# Reshaping a nanobody against a PqqD family protein

The target is a PqqD family protein from Alphaproteobacteria.

Target sequence: MTAESNETNGAAPSGKLTISENALLEDMGDEAVILNINNERYYGLDRNGINFWTWLKEEGDVDKALARAVAAYDNVDADTLKKDLGVFVVELNNAGLLTFHEADS

Starting nanobody, numbered sequentially along the chain: DVQLQESGGGSVQAGGSLTLSCTASGLTINIYSMGWYRQAPGKERELIATITDGGSTNYKDSVQGRFIITRDNTGDNTKSTVTLQMNRLKPEDTAVYYCNTSGRFIRSLTWGQGTRVTVSS

Predicted structure:
Amino acid sequence: MTAESNETNGAAPSGKLTISENALLEDMGDEAVILNINNERYYGLDRNGINFWTWLKEEGDVDKALARAVAAYDNVDADTLKKDLGVFVVELNNAGLLTFHEADS
Amino acid sequence: DVQLQESGGGSVQAGGSLTLSCTASGLTINIYSMGWYRQAPGKERELIATITDGGSTNYKDSVQGRFIITRDNTGDNTKSTVTLQMNRLKPEDTAVYYCNTSGRFIRSLTWGQGTRVTVSS
Repeated sequence: MTAESNETNGAAPSGKLTISENALLEDMGDEAVILNINNERYYGLDRNGINFWTWLKEEGDVDKALARAVAAYDNVDADTLKKDLGVFVVELNNAGLLTFHEADS
Repeated sequence: DVQLQESGGGSVQAGGSLTLSCTASGLTINIYSMGWYRQAPGKERELIATITDGGSTNYKDSVQGRFIITRDNTGDNTKSTVTLQMNRLKPEDTAVYYCNTSGRFIRSLTWGQGTRVTVSS
């Protein structure tokens, strides 16, 4: 058991996830609005948030979405992108907009 | 689910003071930013003060020097409280006051009932 197994950044800095099917996103160019139909709350994203959302939704996996982010933001180091994406995932979770999957599935 | 509750509104005469409070509950982690907004009759809602989890504040010019935002996210991390001390109130400060939260990437666009402040001349 390594010393870093419990020191990842937030609830799911890596692994499988699903963006909730009850999260309806309307992309308006430089901004997007998300409605969570389960609790009727609205959220706003800027362009970077839209990119992260899109990559997470298409990949279903945080590490694969990170690879997309690293390729797209070649002027930002990978550790910064990993932290930012990790924060984004936690914020989606707090808003009820994603589901984590167990590692053995 | 995060819930926000504003309180502390009321009626005062010009020159008076009020303290508003907003309690956020249902948190699993600290919220990055909390802020106060207000909406006067017939006007758009406007952001007037923000405070980050590190204590950095920002104020709209119309309230700078008169309003003080403070934040307490000590104790368990399922609750966080922000206050707005409003001094030297003017009739133009009359509005419904709302709090809301923002992460680093996701802004809340859902509003509560707010707390009404009426300042008579």

All structures and binding outcomes described here are computed predictions rather than measurements.

## Step 1: Valine in place of Ile106, histidine in place of Leu109

Both positions lie in the nanobody's CDR3. Ile106 nestles among the target's Tyr43, Leu45, Phe88, Glu91 and Leu92, while Leu109 covers target Val33 and the strand from Tyr42 to Gly44.

The replacements are predicted to weaken binding greatly, leaving no reliable pose. Valine is shorter and histidine more polar, so either could compromise this largely hydrophobic packing. The starting sequence remains the working design.

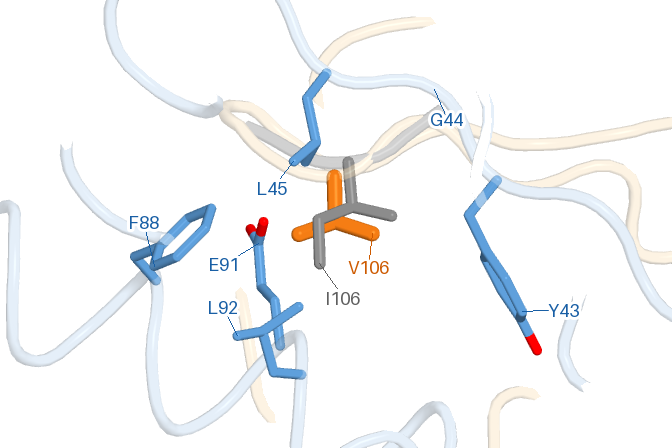
Valine in place of Ile106 near target Tyr43, Leu45 and Phe88, with the old side chain gray, the new one orange and target residues blue. Here and below, any dashes link polar atoms that lie close in one sampled model; the description keeps to bonds found in a majority of the models.

## Step 2: Glutamine in place of Arg107, threonine in place of Ser108

The binder's Arg107 forms a salt bridge with target Glu31, rests on Gly44 and pairs with that glycine's backbone. Its neighbor Ser108 only brushes target Tyr42 and Tyr43.

Predicted binding is essentially unchanged, and the pair is not adopted. Gln107 gives up the salt bridge but keeps the backbone hydrogen bond, and Thr108 stays peripheral. The positive charge at 107 therefore seems dispensable.

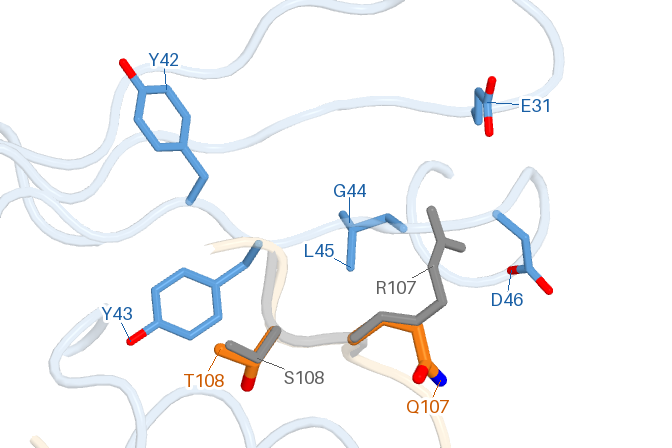
Glutamine in place of Arg107 and threonine in place of Ser108, beside target Glu31, Tyr43 and Gly44.

## Step 3: Phenylalanine in place of Ile29, valine in place of Arg107

Ile29, in CDR1, grazes target Asn94, and Arg107 engages target Glu31 and Gly44.

A large predicted loss follows, with no trustworthy placement of the nanobody. Since glutamine is tolerated at 107, charge alone is an unlikely cause. Valine's short, branched shape may fit poorly, or phenylalanine may disturb CDR1.

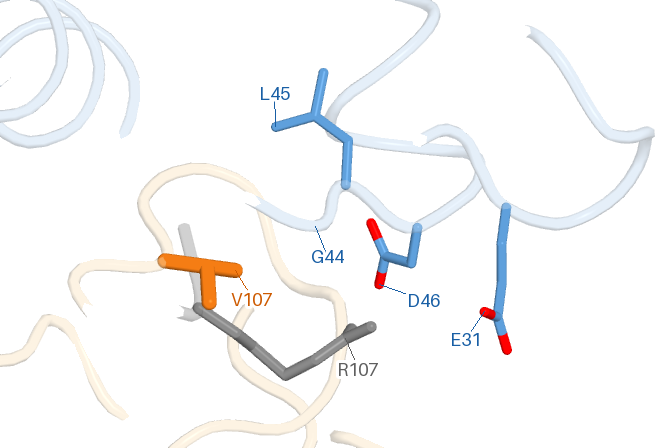
Valine in place of Arg107, near target Glu31 and Gly44.

## Step 4: Valine in place of Ile29, asparagine in place of Arg104

Ile29 sits at the interface's edge. Arg104, in CDR3, lies against Val87 on the target's helix and hydrogen-bonds to Glu91 through its backbone.

Together the replacements sharply weaken predicted binding, and the pose becomes uncertain. Asparagine lacks arginine's reach and charge, which may matter beside this acidic helix, though Val29 could also contribute.

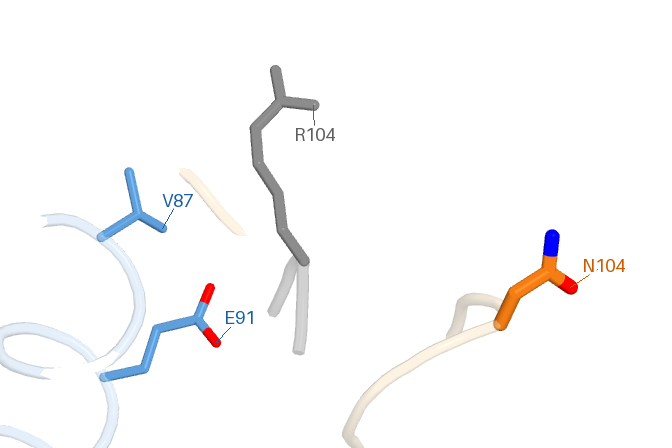
Asparagine in place of Arg104, laid onto the earlier design's pose near target Val87 and Glu91.

## Step 5: Isoleucine in place of Arg107, glutamate in place of Leu109

The binder's Arg107 reaches target Glu31, and Leu109 touches target Val33. Both pair their backbones with the target's strand.

This variant is predicted to weaken binding. The backbone bonds survive, but Ile107 loses the salt bridge and the packing on Gly44, and Glu109 no longer touches Val33. Strand pairing apparently needs suitable side chains, and a carboxylate is a poor substitute for leucine on a hydrophobic patch.

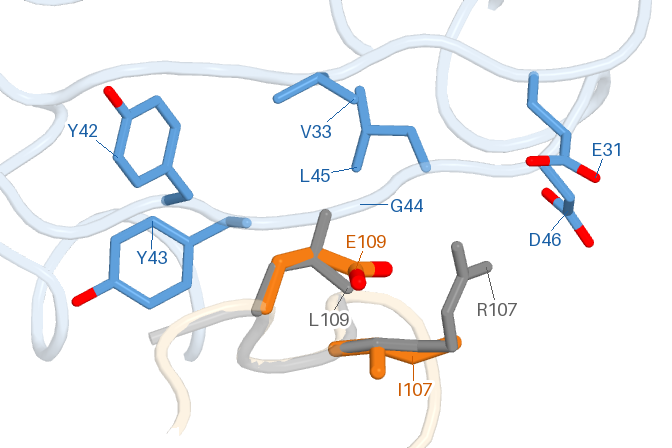
Isoleucine in place of Arg107 and glutamate in place of Leu109, with target Glu31, Val33 and Tyr42 to Gly44.

## Step 6: Tyrosine in place of Phe105, aspartate in place of Leu109

Phe105 of CDR3 sits against the target's Phe52, Asp84, Val87 and Phe88, while Leu109 rests on the target's strand.

The predicted loss is severe, and no dependable pose emerges. Each replacement puts a polar group into mostly nonpolar surroundings, so the cost may come from burying the hydroxyl, the carboxylate or both.

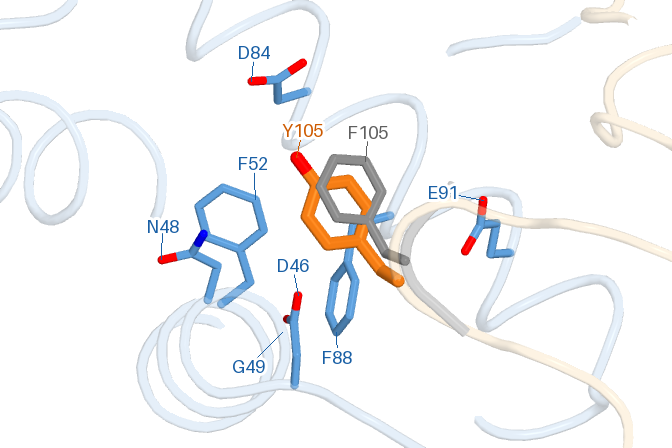
Tyrosine in place of Phe105, among target Phe52, Asp84 and Phe88.

## Step 7: Asparagine in place of both Arg104 and Leu109

These binder residues lie on target Val87 and on the patch around target Val33, respectively.

Predicted binding falls steeply, without a credible docking arrangement. Asparagine resembles leucine in outline but is polar, and at 104 it shortens the side chain. Both contacts probably suffer.

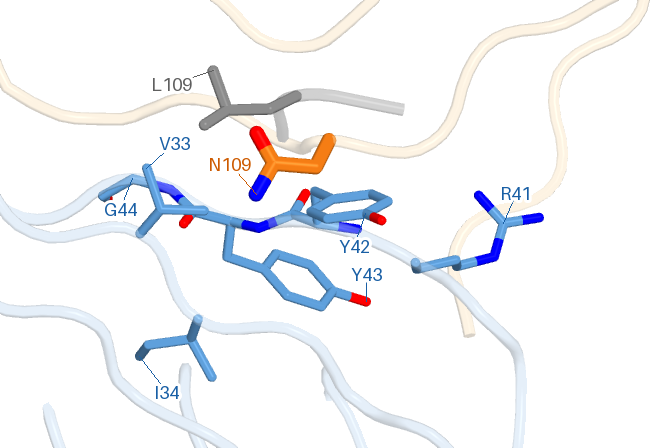
Asparagine in place of Leu109, laid onto the earlier design's pose by target Val33, Tyr42 and Tyr43.

## Step 8: Methionine in place of Ser108, phenylalanine in place of Leu109

The binder's Ser108 makes only glancing contact with target Tyr42 and Tyr43, whereas Leu109 lies firmly on both and on Val33.

The result is a predicted loss. Met108 gains packing against Tyr43, and Phe109 keeps the strand contacts but loses Val33. This suggests that hydrophobicity at 109 is insufficient without the proper shape.

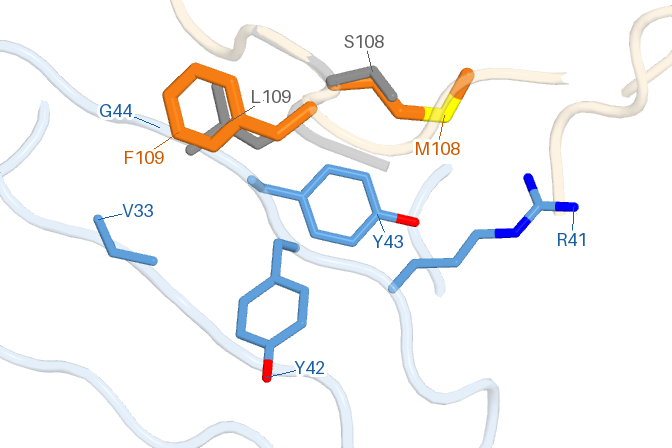
Methionine in place of Ser108 and phenylalanine in place of Leu109, near target Val33, Tyr42 and Tyr43.

## Step 9: Glutamate in place of Gly103, isoleucine in place of Leu109

Gly103, in CDR3, just reaches target Glu91, and Leu109 occupies the site by target Val33.

The pair is predicted to weaken binding markedly and yields no convincing pose. Glu103 could be repelled by Glu91, while isoleucine branches closer to the backbone than leucine and may fit differently.

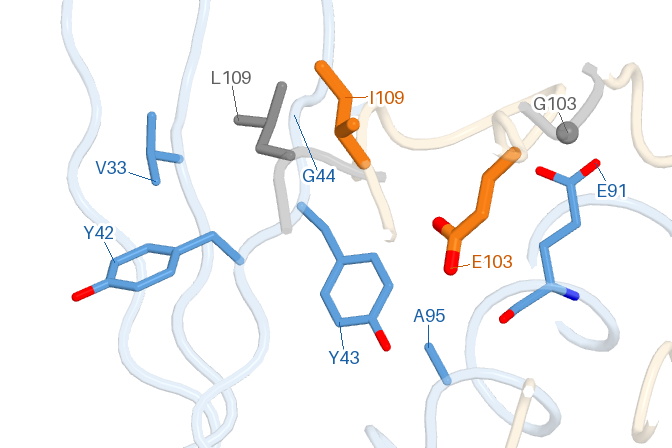
Glutamate in place of Gly103 and isoleucine in place of Leu109, laid onto the earlier design's pose with target Glu91, Val33 and Tyr43.

## Step 10: Serine in place of Thr28, tyrosine in place of Arg104

Thr28 of CDR1 skims target Asn94, and Arg104 leans on target Val87.

A heavy predicted loss leaves the pose unresolved. Tyrosine supplies bulk but neither arginine's flexibility nor its charge, which may explain the result, although the serine's share is unknown.

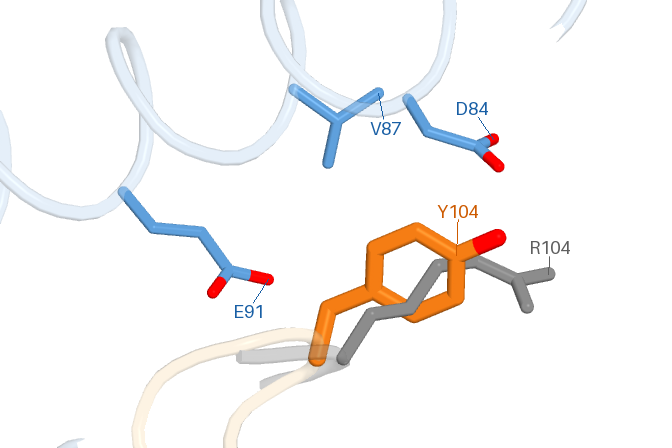
Tyrosine in place of Arg104, near target Asp84, Val87 and Glu91.

## Step 11: Isoleucine in place of Thr28, leucine in place of Arg107

The binder's Thr28 lies lightly against target Asn94, while Arg107 spans target Gly44 and Glu31.

Binding is predicted to be much weaker, and no pose is well supported. Leucine joins valine and isoleucine in losing variants at 107, hinting that this position prefers a long polar side chain. Each comes with a second replacement, however.

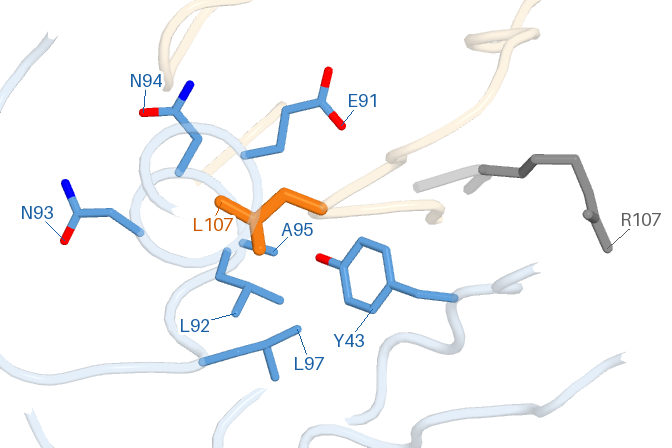
Leucine in place of Arg107, laid onto the earlier design's pose with target Tyr43, Glu91 and Asn94.

## Step 12: Methionine in place of Arg104, valine in place of Arg107

The first of these binder arginines contacts the target's helix, and the second its strand.

Replacing both brings a large predicted loss and no reliable complex. Methionine mimics arginine's flexible stem, but the pair strips positive charge from a loop facing the target's Asp84, Glu91 and Glu31, which is plausibly costly.

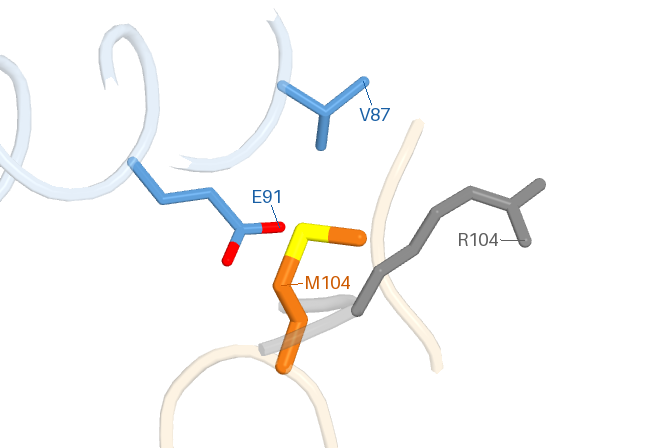
Methionine in place of Arg104, laid onto the earlier design's pose near target Val87 and Glu91.

## Step 13: Tyrosine in place of both Ile31 and Gly103

Ile31, in CDR1, has no consistent target contact, and Gly103 only skirts target Glu91.

These replacements are predicted to strengthen binding, and the variant becomes the working design. Tyr103 lies against target Tyr43, Glu91 and Asn94 and hydrogen-bonds to Asn94, while Tyr31 merely brushes Asn94. The pose shifts, bringing the binder's Tyr32 onto target Val90, its Phe105 against Glu91, and its Asn100 into a hydrogen bond with target Arg41.

The contacts point to Tyr103, whose ring appears to fill space that glycine leaves empty between strand and helix. Still, the two tyrosines arrive together.

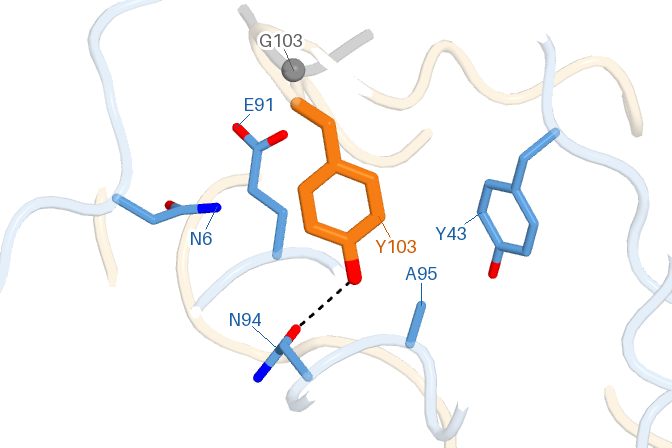
Tyrosine in place of Gly103, among target Tyr43, Glu91 and Asn94.

## Step 14: Phenylalanine in place of both Tyr32 and Leu109

In the working design, Tyr32 of CDR1 contacts target Asn6, Val90 and Asn94. Leu109 still covers target Val33 and the strand.

Predicted binding drops sharply, and the pose is no longer dependable. Phe109 may again fit poorly, as suspected in step 8, and removing Tyr32's hydroxyl near the target's asparagines could add to the cost.

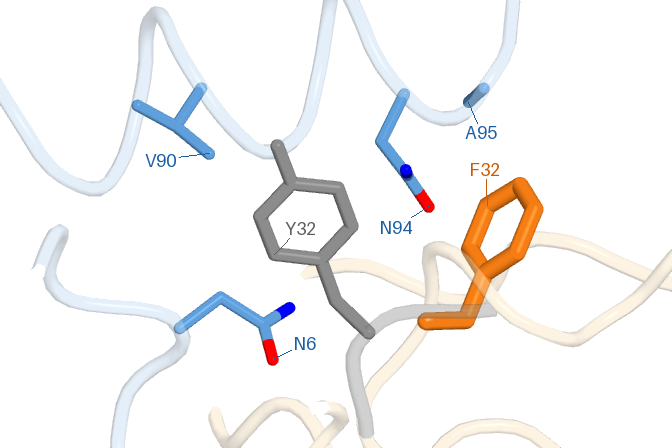
Phenylalanine in place of Tyr32, laid onto the earlier design's pose by target Asn6, Val90 and Asn94.

## Step 15: Phenylalanine in place of Asn30, glycine in place of Tyr103

Asn30 of CDR1 grazes target Asn94, whereas Tyr103 hydrogen-bonds to it and packs against target Tyr43 and Glu91.

The combination is predicted to weaken binding. Phe30 finds no lasting contact, and Gly103 only brushes Glu91. The pose shifts, and the contacts gained by the binder's Tyr32, Asn100 and Phe105 in step 13 disappear even though Tyr31 remains. That supports a role for Tyr103 in setting the pose, with Phe30 a possible complication.

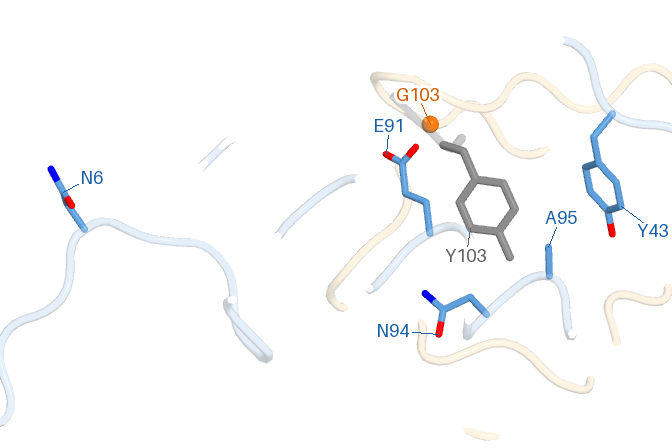
Glycine in place of Tyr103, near target Tyr43, Glu91 and Asn94.

## Step 16: Serine in place of Ile29, asparagine in place of Ser108

The binder's Ile29 remains marginal, beside target Asn94. In the current pose, Ser108 hydrogen-bonds to target Arg41 and rests on Tyr43.

The outcome is a predicted gain, and both replacements enter the working design. Ser29 lightly touches target Asn93 and Asn94, Asn108 only skims Arg41 through Tyr43, and the binder's Tyr32 loses its packing on Val90. These contacts do not explain the improvement.

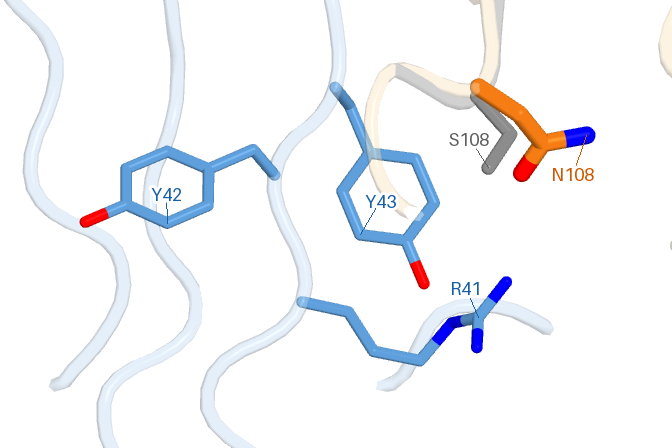
Asparagine in place of Ser108, beside target Arg41, Tyr42 and Tyr43.

## Step 17: Arginine in place of Tyr103, tyrosine in place of Leu109

The binder's Tyr103 spans target Tyr43, Glu91 and Asn94, while Leu109 holds the patch by target Val33.

A large predicted loss results, with no secure pose. Arginine might complement Glu91 but cannot reproduce the ring's packing, and tyrosine probably shares phenylalanine's awkward shape at 109.

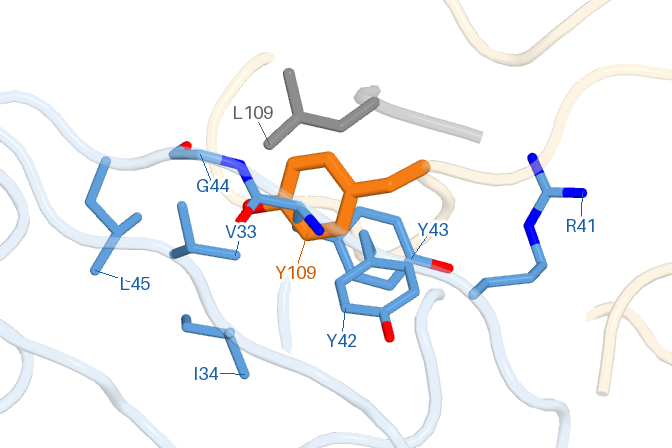
Tyrosine in place of Leu109, laid onto the earlier design's pose near target Val33, Tyr42 and Tyr43.

## Step 18: Alanine in place of Tyr31, asparagine in place of Arg104

The binder's Tyr31 has only a light contact with target Asn94. Arg104 now forms a salt bridge with target Asp84, alongside its backbone bond to Glu91.

The pair greatly weakens predicted binding and leaves the pose in doubt, so it is set aside. Asparagine cannot make that salt bridge, a likely cost, though losing Tyr31 may matter too.

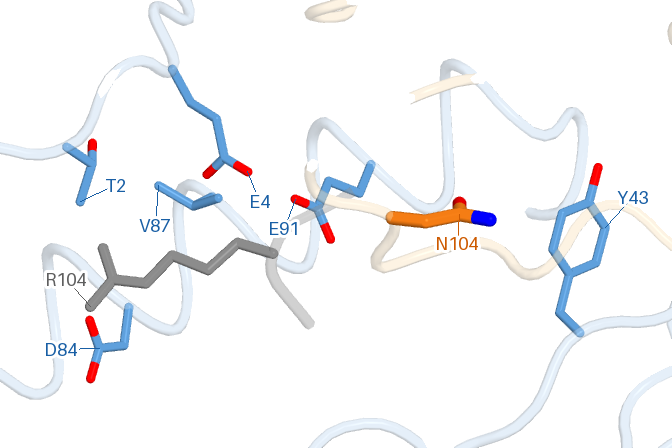
Asparagine in place of Arg104, laid onto the earlier design's pose with target Asp84, Val87 and Glu91.

## The final design and what the target favors

The best design comes from step 16 and carries Ser29, Tyr31, Tyr103 and Asn108. It is predicted to bind far more strongly than the starting nanobody, with a confidently modelled interface.

Final sequence: DVQLQESGGGSVQAGGSLTLSCTASGLTSNYYSMGWYRQAPGKERELIATITDGGSTNYKDSVQGRFIITRDNTGDNTKSTVTLQMNRLKPEDTAVYYCNTSYRFIRNLTWGQGTRVTVSS

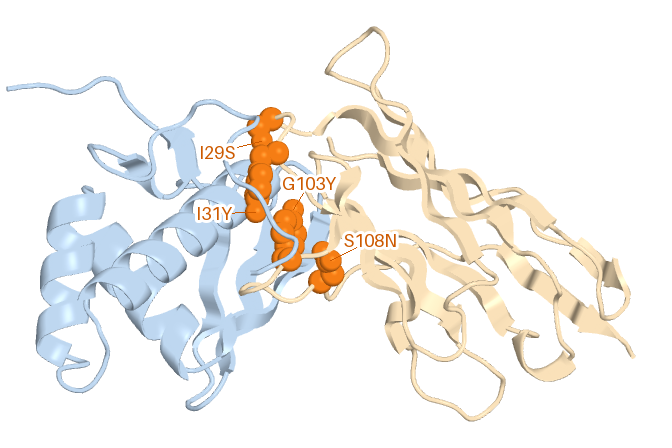
The whole final complex, with the target pale blue, the binder pale orange and side chains that differ from the start as orange spheres.

The predictions favor a CDR3 that grips the target's strand and helix together. The backbones of binder residues 107, 109 and 110 hydrogen-bond to target Gly44, Tyr42 and Arg41, while those of 104 to 106 engage target Glu91. At the margins, the binder's Asn100 bonds to target Arg41, and its Thr28 to the backbone of target Asn93 and Asn94.

Among binder side chains, the models favor tyrosine at 103 to link strand and helix, and arginine at 104 facing target Asp84. Phe105 and Ile106 supply hydrophobic packing around target Phe88, and leucine at 109 reaches target Val33. Position 107 appears to suit a long polar residue, either arginine or glutamine.

The predictions argue against glutamate, arginine or glycine at 103, uncharged residues at 104, and branched hydrophobic residues at 107. They also discourage adding polarity at 105, shortening 106, or exchanging Leu109, even for isoleucine or an aromatic ring. Because every replacement comes paired with another, these preferences remain inferences, best supported where the pattern recurs, at 104 and 109.